Interface mutations in a minibinder against ketosteroid isomerase

Target, ketosteroid isomerase: MKPESTNQNIGIIDGLYKSFGEGDIPSVLEAIDEEIIWNEAEGNAYAGGNPYIGPEAVLKGVFERVGAEHEYFKLEDIELHEMSNNQVLATLRYNAKVKETGKTYNAQVAHLWTLKDGKVSAFQQYVDTKKINDAMGN

Starting minibinder: RGTPKGDTGIPEDEFMAFERGQEAAMEAVPLSKALSREEKGAATRQVIKEGKALFKRMKEEAARQ

Structure prediction before any mutation:
């Protein structure tokens, strides 16, 4: 039995969110596996490219597009929950402003992270796609 | 309010140059016709490693003000 909050996987995901919040994208990419399977939430603007396989696809298909389309994109109220099967559930909010429309949104979010051998092997986003799509004009 | 302004102190123009350089380096690897699949994997890892080291130095320099 593992003690609460001492799991390496929690530490990896916590560090990943810190790096993302700083714009340290290389550290985020280093934390993910070369063959990661990354899925954006159904109905999300970026879901058409699902699955994104590997760090280059995630960078180009997701991170670059987020950076290009938002004036700011902040992860707030992050809570990490250790799960069985080498998974971490994160609940949080996106606080963001869309460049093209000038609209802001604050959307509820969950991320399900799957880890293997100390690297992220899969990612699934769940999000309030209505709020985001309304703000983005989709 | 972007990430670099709130948490690191890295000047915006420096951060944007870093982002463009990292994106270009990452994009160039899969397009190479000279590299095998395995060599592309190693090149991607090297680009990431170098980017991580560069960002760390930029953050440290910004912290000195």
């Amino acid at each position: 039995m593992k003690p609460e909050s001492t799991n390496q996987n929690i530490g990896i995901i916590d560090g990943l969110y810190k790096s993302f919040g700083e714009g340290d994208i290389p550290s985020v990419l280093e934390a993910i596996d070369e063959e990661i399977i990354w899925n954006e939430a159904e109905g999300n603007a970026y879901a058409g490219g699902n699955p994104y396989i590997g760090p280059e696809a995630v960078l180009k298909g997701v991170f670059e597009r987020v950076g290009a389309e938002h004036e700011y994109f902040k992860l707030e109220d992050i809570e990490l929950h250790e799960m069985s099967n080498n998974q971490v559930l994160a609940t949080l909010r996106y606080n963001a402003k869309v460049k093209e429309t000038g609209k802001t949104y604050n959307a509820q979010v969950a991320h399900l992270w799957t880890l293997k051998d100390g690297k992220v092997s899969a990612f699934q986003q769940y999000v309030d796609t209505k709020k985001i799509n309304d703000a983005m004009g989709n | 309010r972007g990430t670099p302004k709130g948490d690191t102190g890295i000047p915006e123009d420096e951060f944007m140059a870093f982002e463009r350089g990292q994106e270009a380096a990452m994009e160039a690897v899969p397009l190479s016709k000279a590299l095998s699949r395995e060599e592309k994997g190693a090149a991607t890892r090297q680009v990431i490693k170098e980017g991580k080291a560069l960002f760390k130095r930029m953050k440290e320099e910004a912290a000195r003000q």

All structures and effects on binding were computed rather than measured, with each outcome reflecting how a predicted interface was rated.

1. The starting design served as the first template and received F15Y and F55L. Binder Phe15, in helix 1, had rested on target Gly23, and Phe55, in helix 2, had covered the target loop of Glu22, Gly23 and Asp24. Predicted binding was far weaker, and the variant could not be placed reliably on the target. An added hydroxyl or a lost ring may have spoiled the fit against this loop, but the two effects were not separated.

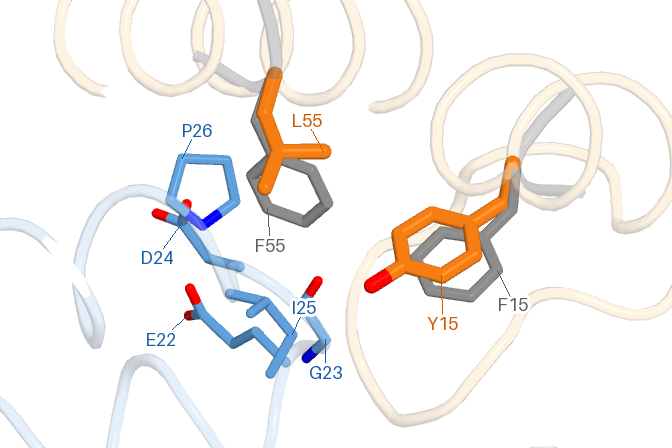
F15Y and F55L overlaid on the template's pose near target Glu22, Gly23 and Asp24, with old side chains in gray, new ones in orange and target residues in blue. Throughout, dashed lines are the polar contacts of just the one model drawn; the description keeps to bonds found in a majority of the models.

2. The single mutation I48V shortened a helix 2 side chain that had packed against target Leu29, Glu30 and Pro55. This variant was far inferior by the score, and no dependable binding pose emerged. Valine is only one carbon smaller than isoleucine, which suggested that the starting interface relied on a side chain long enough to reach this largely nonpolar patch.

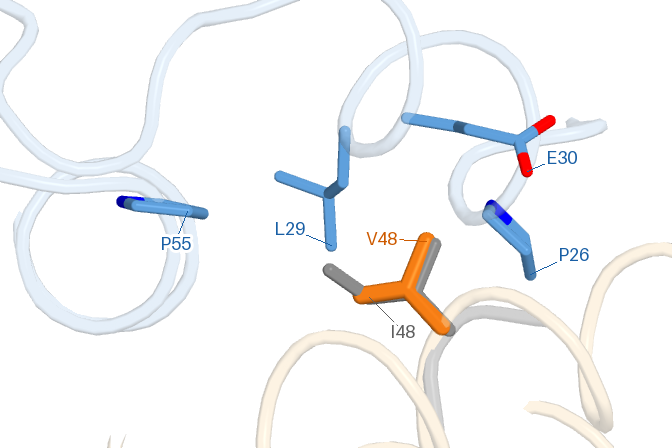
I48V beside target Pro26, Leu29, Glu30 and Pro55.

3. T8K was combined with F15Y. In the template, binder loop residue Thr8 lay against target Glu22, and binder Phe15 against target Gly23. The pair made predicted binding much weaker and left the binder's position uncertain. F15Y had now appeared in two poor variants, consistent with a hydroxyl being unwelcome there, although it was never tested alone.

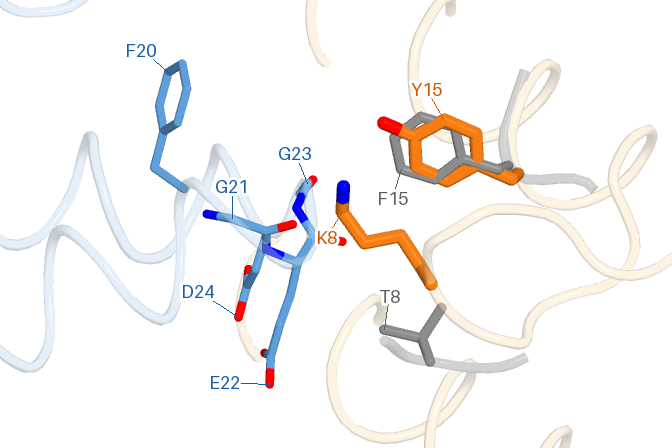
T8K and F15Y overlaid on the template's pose, next to the target stretch from Phe20 to Asp24.

4. Two helix 1 mutations, Q22R and E27D, were made together. Binder Gln22 had contacted target Pro26, while binder Glu27 had formed a salt bridge with target Lys60. By the score, the result was far inferior to the template. With no trustworthy model of the complex, the loss could not be traced to either the bulkier arginine or the shorter reach of aspartate.

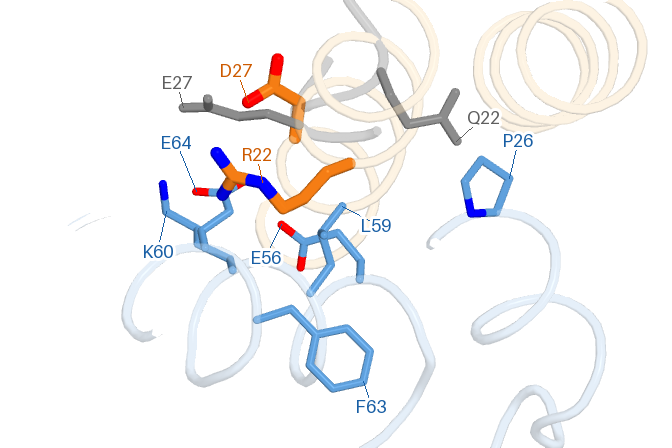
Q22R and E27D overlaid on the template's pose, with target Pro26, Leu59 and Lys60.

5. The next variant carried K5F and E23I. Binder Lys5, in the N-terminal loop, had made no consistent contact, and binder Glu23 had pressed against target Glu64, bringing like charges together. Predicted binding was stronger, and this variant became the template. In a shifted pose, Phe5 settled among target Phe20, Ile25, Phe63, Val66, Gly67 and Phe73, while Ile23 met target Leu59, Lys60 and Glu64. Binder Pro4 gained contact with target Gly67 and a backbone hydrogen bond to target Phe73, and binder Glu12 formed a salt bridge with target Lys99. Binder Thr8, Phe15 and Gln22 lost their contacts. Filling a hydrophobic pocket and relieving charge repulsion were both plausible contributors.

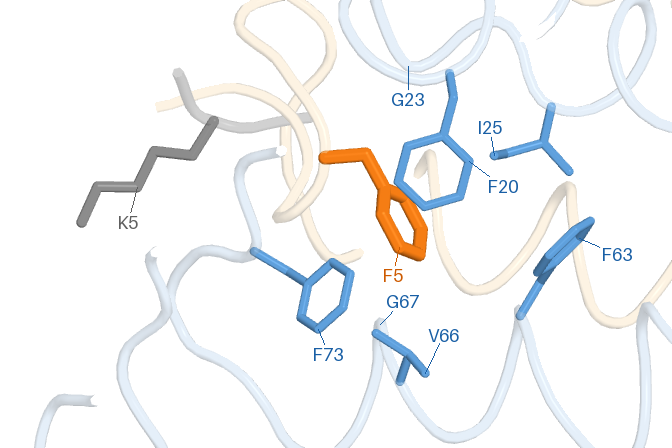
K5F among target Phe20, Ile25, Phe63, Val66, Gly67 and Phe73, with the earlier binder overlaid on the variant's pose.

6. F5L and F18G replaced two aromatic residues of the binder. Phe5 had occupied the hydrophobic pocket, and Phe18 had leaned on target Pro26. Much weaker predicted binding followed, without a reliable pose. Leucine may have underfilled the pocket, while glycine both removes a packing surface and tends to destabilize helices. Either change could have been responsible.

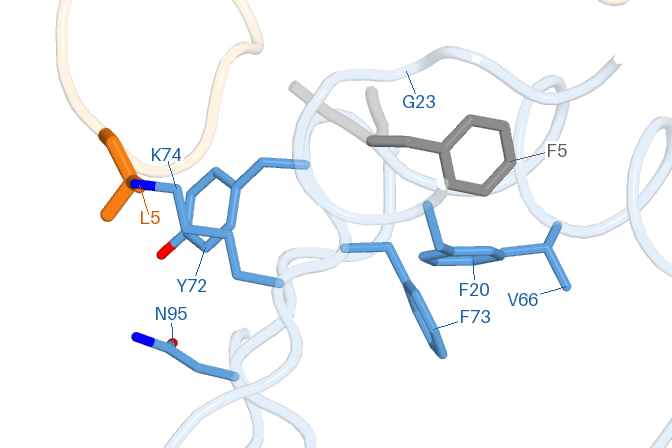
F5L overlaid on the template's pose near target Phe20, Val66 and Phe73.

7. F18V and E19R altered neighbors in helix 1 that had touched target Pro26 and Leu59, respectively. The variant proved far inferior by the score. Val18 made no lasting contact, and Arg19 lay against target Ile25 and Pro26. Binder Phe5, Arg45 and Ile48 also lost their packing with target Phe73, Glu34 and Pro55, respectively. Valine was probably too short to replace the ring, and the charged arginine seemed a poor match for nonpolar surroundings.

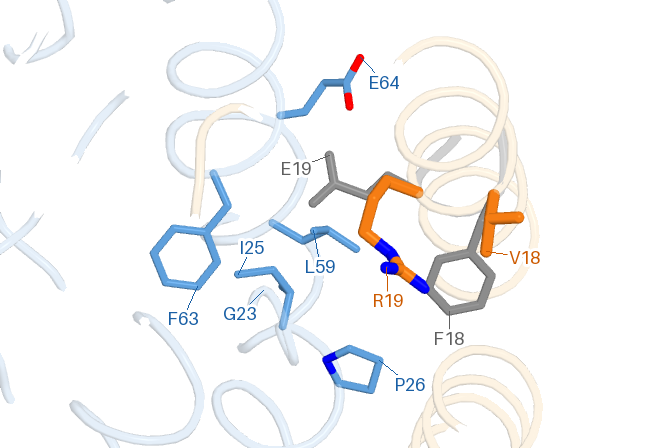
F18V and E19R with target Ile25, Pro26 and Leu59.

8. Tyrosines were introduced through E12Y and R20Y. Binder Glu12 had formed a salt bridge with target Lys99, as had binder Arg20 with target Glu64. Predicted binding was weaker. Each tyrosine hydrogen-bonded to the former partner, and Tyr20 also packed against target Glu64, which binder Met16 no longer touched. Neutral hydrogen bonds apparently did not make up for the charge pairs, though the cost at each site was unresolved.

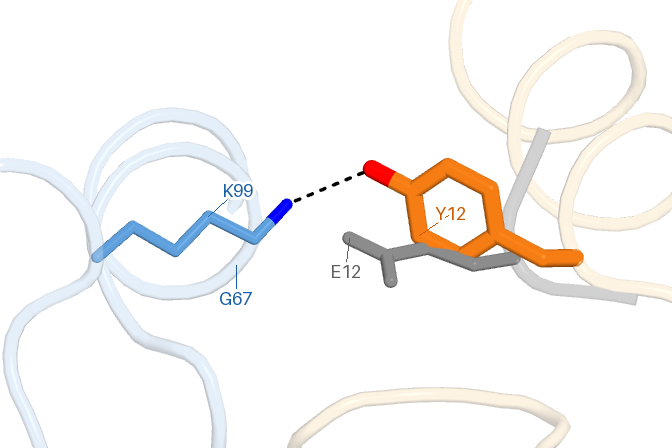
E12Y near target Gly67 and Lys99.

9. E19W alone replaced the binder glutamate that had rested on target Leu59. The score marked this variant as inferior. Trp19 reached target Ile25, Phe63 and Glu64, but packing was lost between binder Phe5 and target Ile25, binder Arg45 and target Glu34, and binder Ile48 and target Pro55. The large indole may have suited the site's chemistry while crowding the rest of the interface out of position.

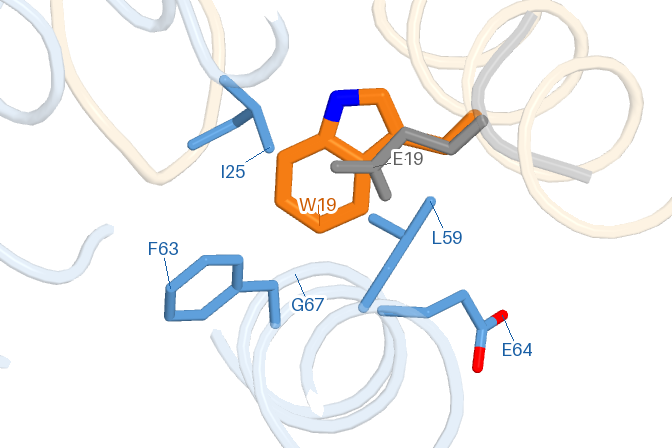
E19W among target Ile25, Leu59, Phe63 and Glu64.

10. F5L was paired with E27I, changing the binder's pocket phenylalanine and the glutamate that had bridged to target Lys60. Predicted binding was far weaker than for the template. Within the pocket, Leu5 retained only target Phe20 and Ile25, while Ile27 touched target Lys60 without pairing with its charge. Binder Met16 came away from target Glu64 and Gly67, and binder Ile48 from target Pro55. Incomplete filling of the pocket and the missing salt bridge could both have contributed.

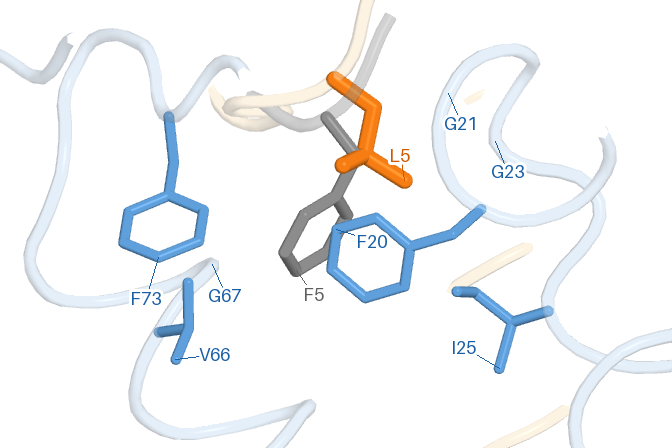
F5L with target Phe20, Ile25, Val66, Gly67 and Phe73.

11. E19R was then tested by itself, again replacing the side chain next to target Leu59. It gave weaker predicted binding. Although Arg19 formed a salt bridge with target Glu64, binder Met16 lost target Glu64 and Gly67, and binder Phe5 lost target Phe73. As with tryptophan, a large residue here seemed to disturb nearby packing. The loss was smaller than in variant 7, implying that F18V had added to the damage there.

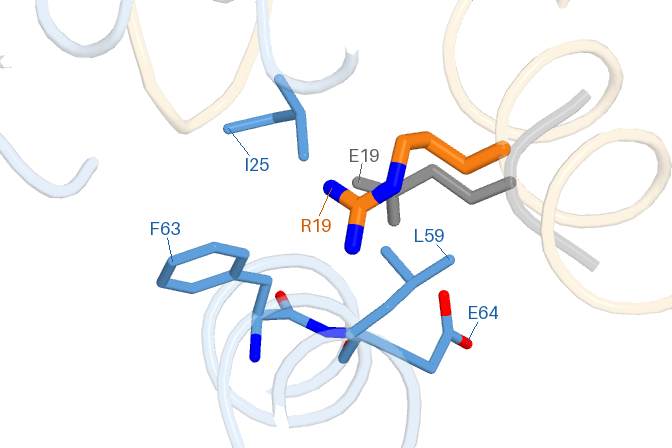
E19R near target Ile25, Leu59, Phe63 and Glu64.

12. E27I was likewise examined alone, exchanging the acidic partner of target Lys60 for a hydrocarbon side chain. The variant was inferior by the score. Ile27 lay against the lysine and other contacts were unchanged, so the likely cost was a salt bridge lost with no polar interaction in its place. The much larger decline in variant 10 pointed to a separate penalty for F5L.

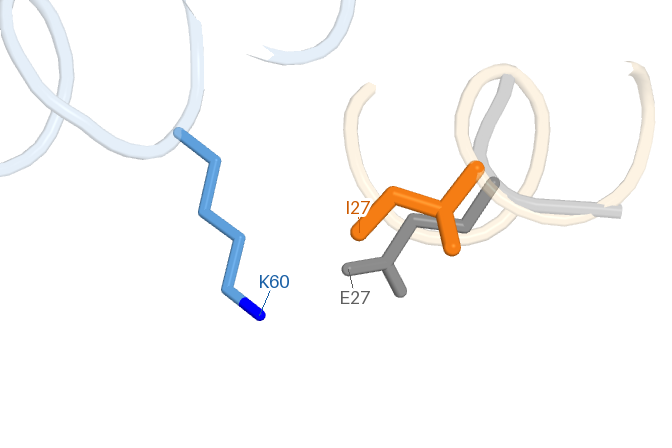
E27I beside target Lys60.

13. E19I and E27S were introduced together, at positions where the binder's glutamates had packed against target Leu59 and paired with target Lys60, respectively. Predicted binding was far stronger, and both mutations were carried into the new template. Ile19 contacted target Ile25, Leu59 and Glu64, Ser27 hydrogen-bonded to target Glu56, and binder Arg20 added packing against target Glu64. A compact hydrophobic residue probably fitted where tryptophan and arginine had been too large, while serine supplied an alternative polar contact. Neither mutation was isolated, so the gain belonged to the pair.

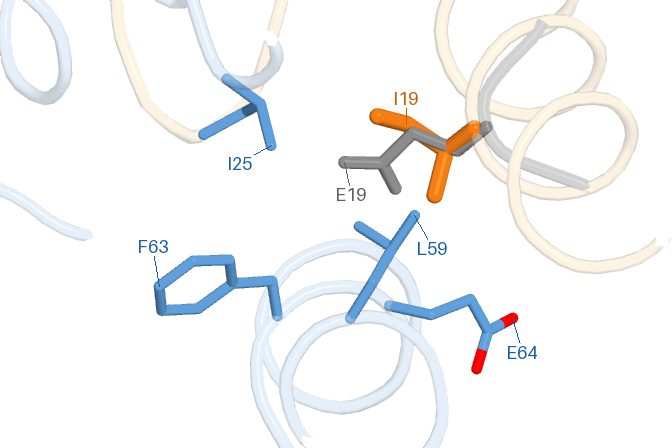
E19I among target Ile25, Leu59, Phe63 and Glu64.

14. P30R changed a helix 1 proline that had no persistent target contact in this template. The variant was superior by the score and became the template. Arg30 lay along target Glu56 and formed a salt bridge with it, while binder Ser27 gave up its hydrogen bond to that residue. Binder Phe15 also regained contact with target Gly23. The benefit most likely came from extending a positive charge to the acidic side chain, and removing a proline may also have favored the helix.

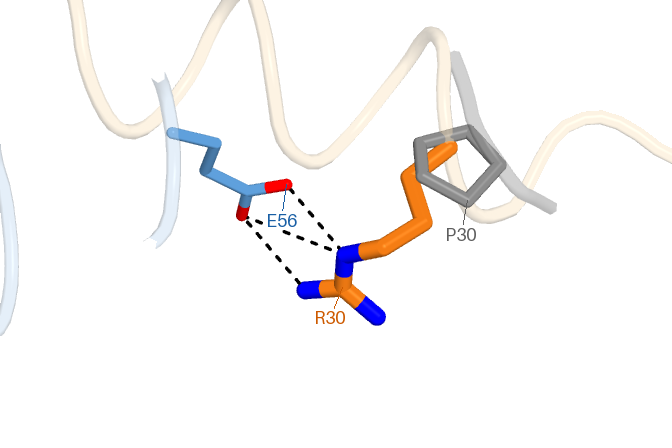
P30R beside target Glu56.

15. P4R was combined with I23Y. Binder Pro4 had touched target Gly67 and shared a backbone hydrogen bond with target Phe73, and binder Ile23 had covered target Leu59, Lys60 and Glu64. Predicted binding became weaker. Arg4 contacted only target Lys74, whereas Tyr23 kept the isoleucine's partners. Binder Met26 traded target Leu59 for Leu29, and binder Ile48 traded target Pro55 for Pro26. Loss of the backbone hydrogen bond, or displacement by the larger tyrosine, could have explained the result.

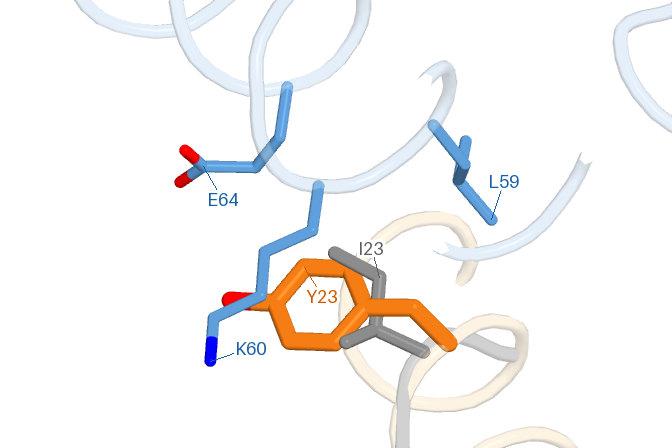
I23Y with target Leu59, Lys60 and Glu64.

16. Helix 2 received I48R and F55I. Binder Ile48 had sat against target Leu29, Glu30 and Pro55, and binder Phe55 against target Gly23 and Asp24. By the score, this combination was inferior. Arg48 touched target Pro26 and Leu29 and formed a salt bridge with target Glu34, while Ile55 kept only target Asp24. Binder Lys59 gained a hydrogen bond to the backbone of target Glu22, but binder Arg45 lost its bridge to target Glu34, and binder Lys52 its packing against target Glu30. The new charge pair thus appeared merely to replace an existing one, as coverage of the target loop shrank.

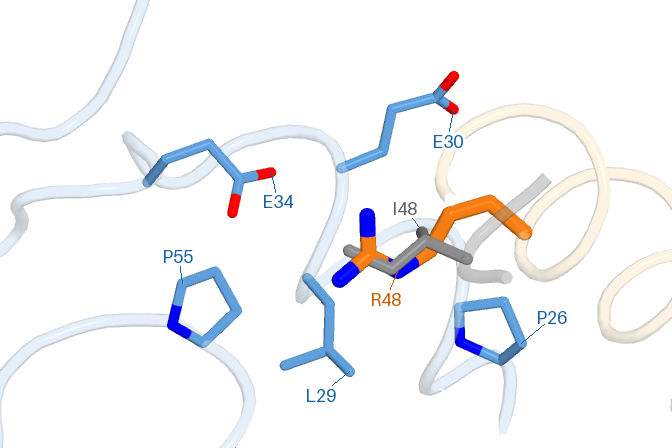
I48R among target Pro26, Leu29, Glu30, Glu34 and Pro55.

17. M26L replaced a binder methionine that had spanned target Pro55, Glu56 and Leu59. Predicted binding was essentially unchanged, and the template was retained. Leu26 touched only target Glu56, to which binder Ser27 again formed a hydrogen bond. That bond may have offset the reduced packing.

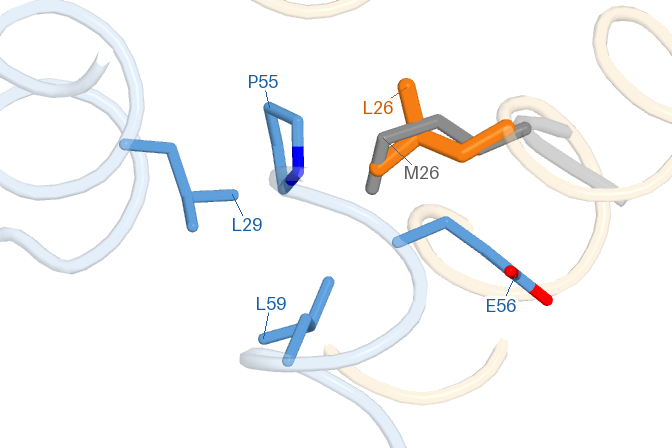
M26L near target Leu29, Pro55, Glu56 and Leu59.

The best design overall was variant 14, which carried K5F, E19I, E23I, E27S and P30R. Its predicted binding was far stronger than that of the starting design, and its interface was modelled with confidence.

Final minibinder: RGTPFGDTGIPEDEFMAFIRGQIAAMSAVRLSKALSREEKGAATRQVIKEGKALFKRMKEEAARQ

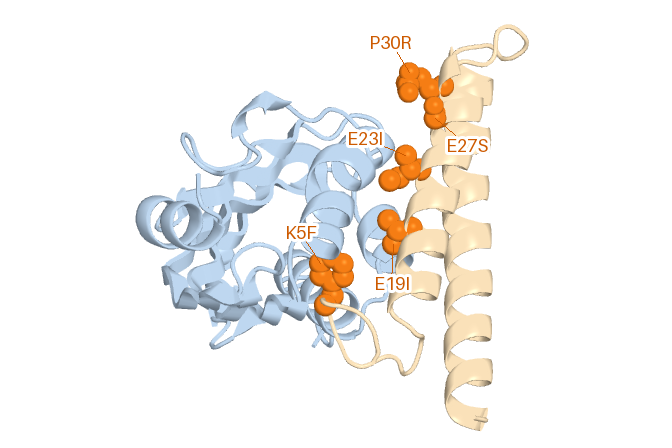
The whole final complex, with the target in pale blue, the binder in pale orange and side chains that differ from the start as orange spheres.

The predictions favored a binder with a closely fitted hydrophobic center. Phenylalanine at binder position 5 filled the pocket around target Phe20, Ile25, Phe63 and Val66 better than leucine, with binder Pro4 holding a backbone hydrogen bond alongside. Medium-sized nonpolar residues at positions 19 and 23 covered the surface around target Leu59, although each was introduced with another mutation. Binder Phe18 and Ile48 supplied further packing, and the rings of binder Phe15 and Phe55 rested on the loop at target Gly23. Binder position 26 accepted either methionine or leucine.

Around this center, the predictions favored complementary charges: binder Arg20, Arg30, Arg45 and Lys52 opposite target Glu64, Glu56, Glu34 and Glu30, respectively, and binder Glu12 opposite target Lys99. They argued against smaller side chains at binder positions 5, 18 and 48, tryptophan or arginine at 19, and isoleucine at 27. Less directly, they also disfavored an acid at binder position 23, next to target Glu64, and the replacement of the charged residues at 12 and 20 with tyrosines.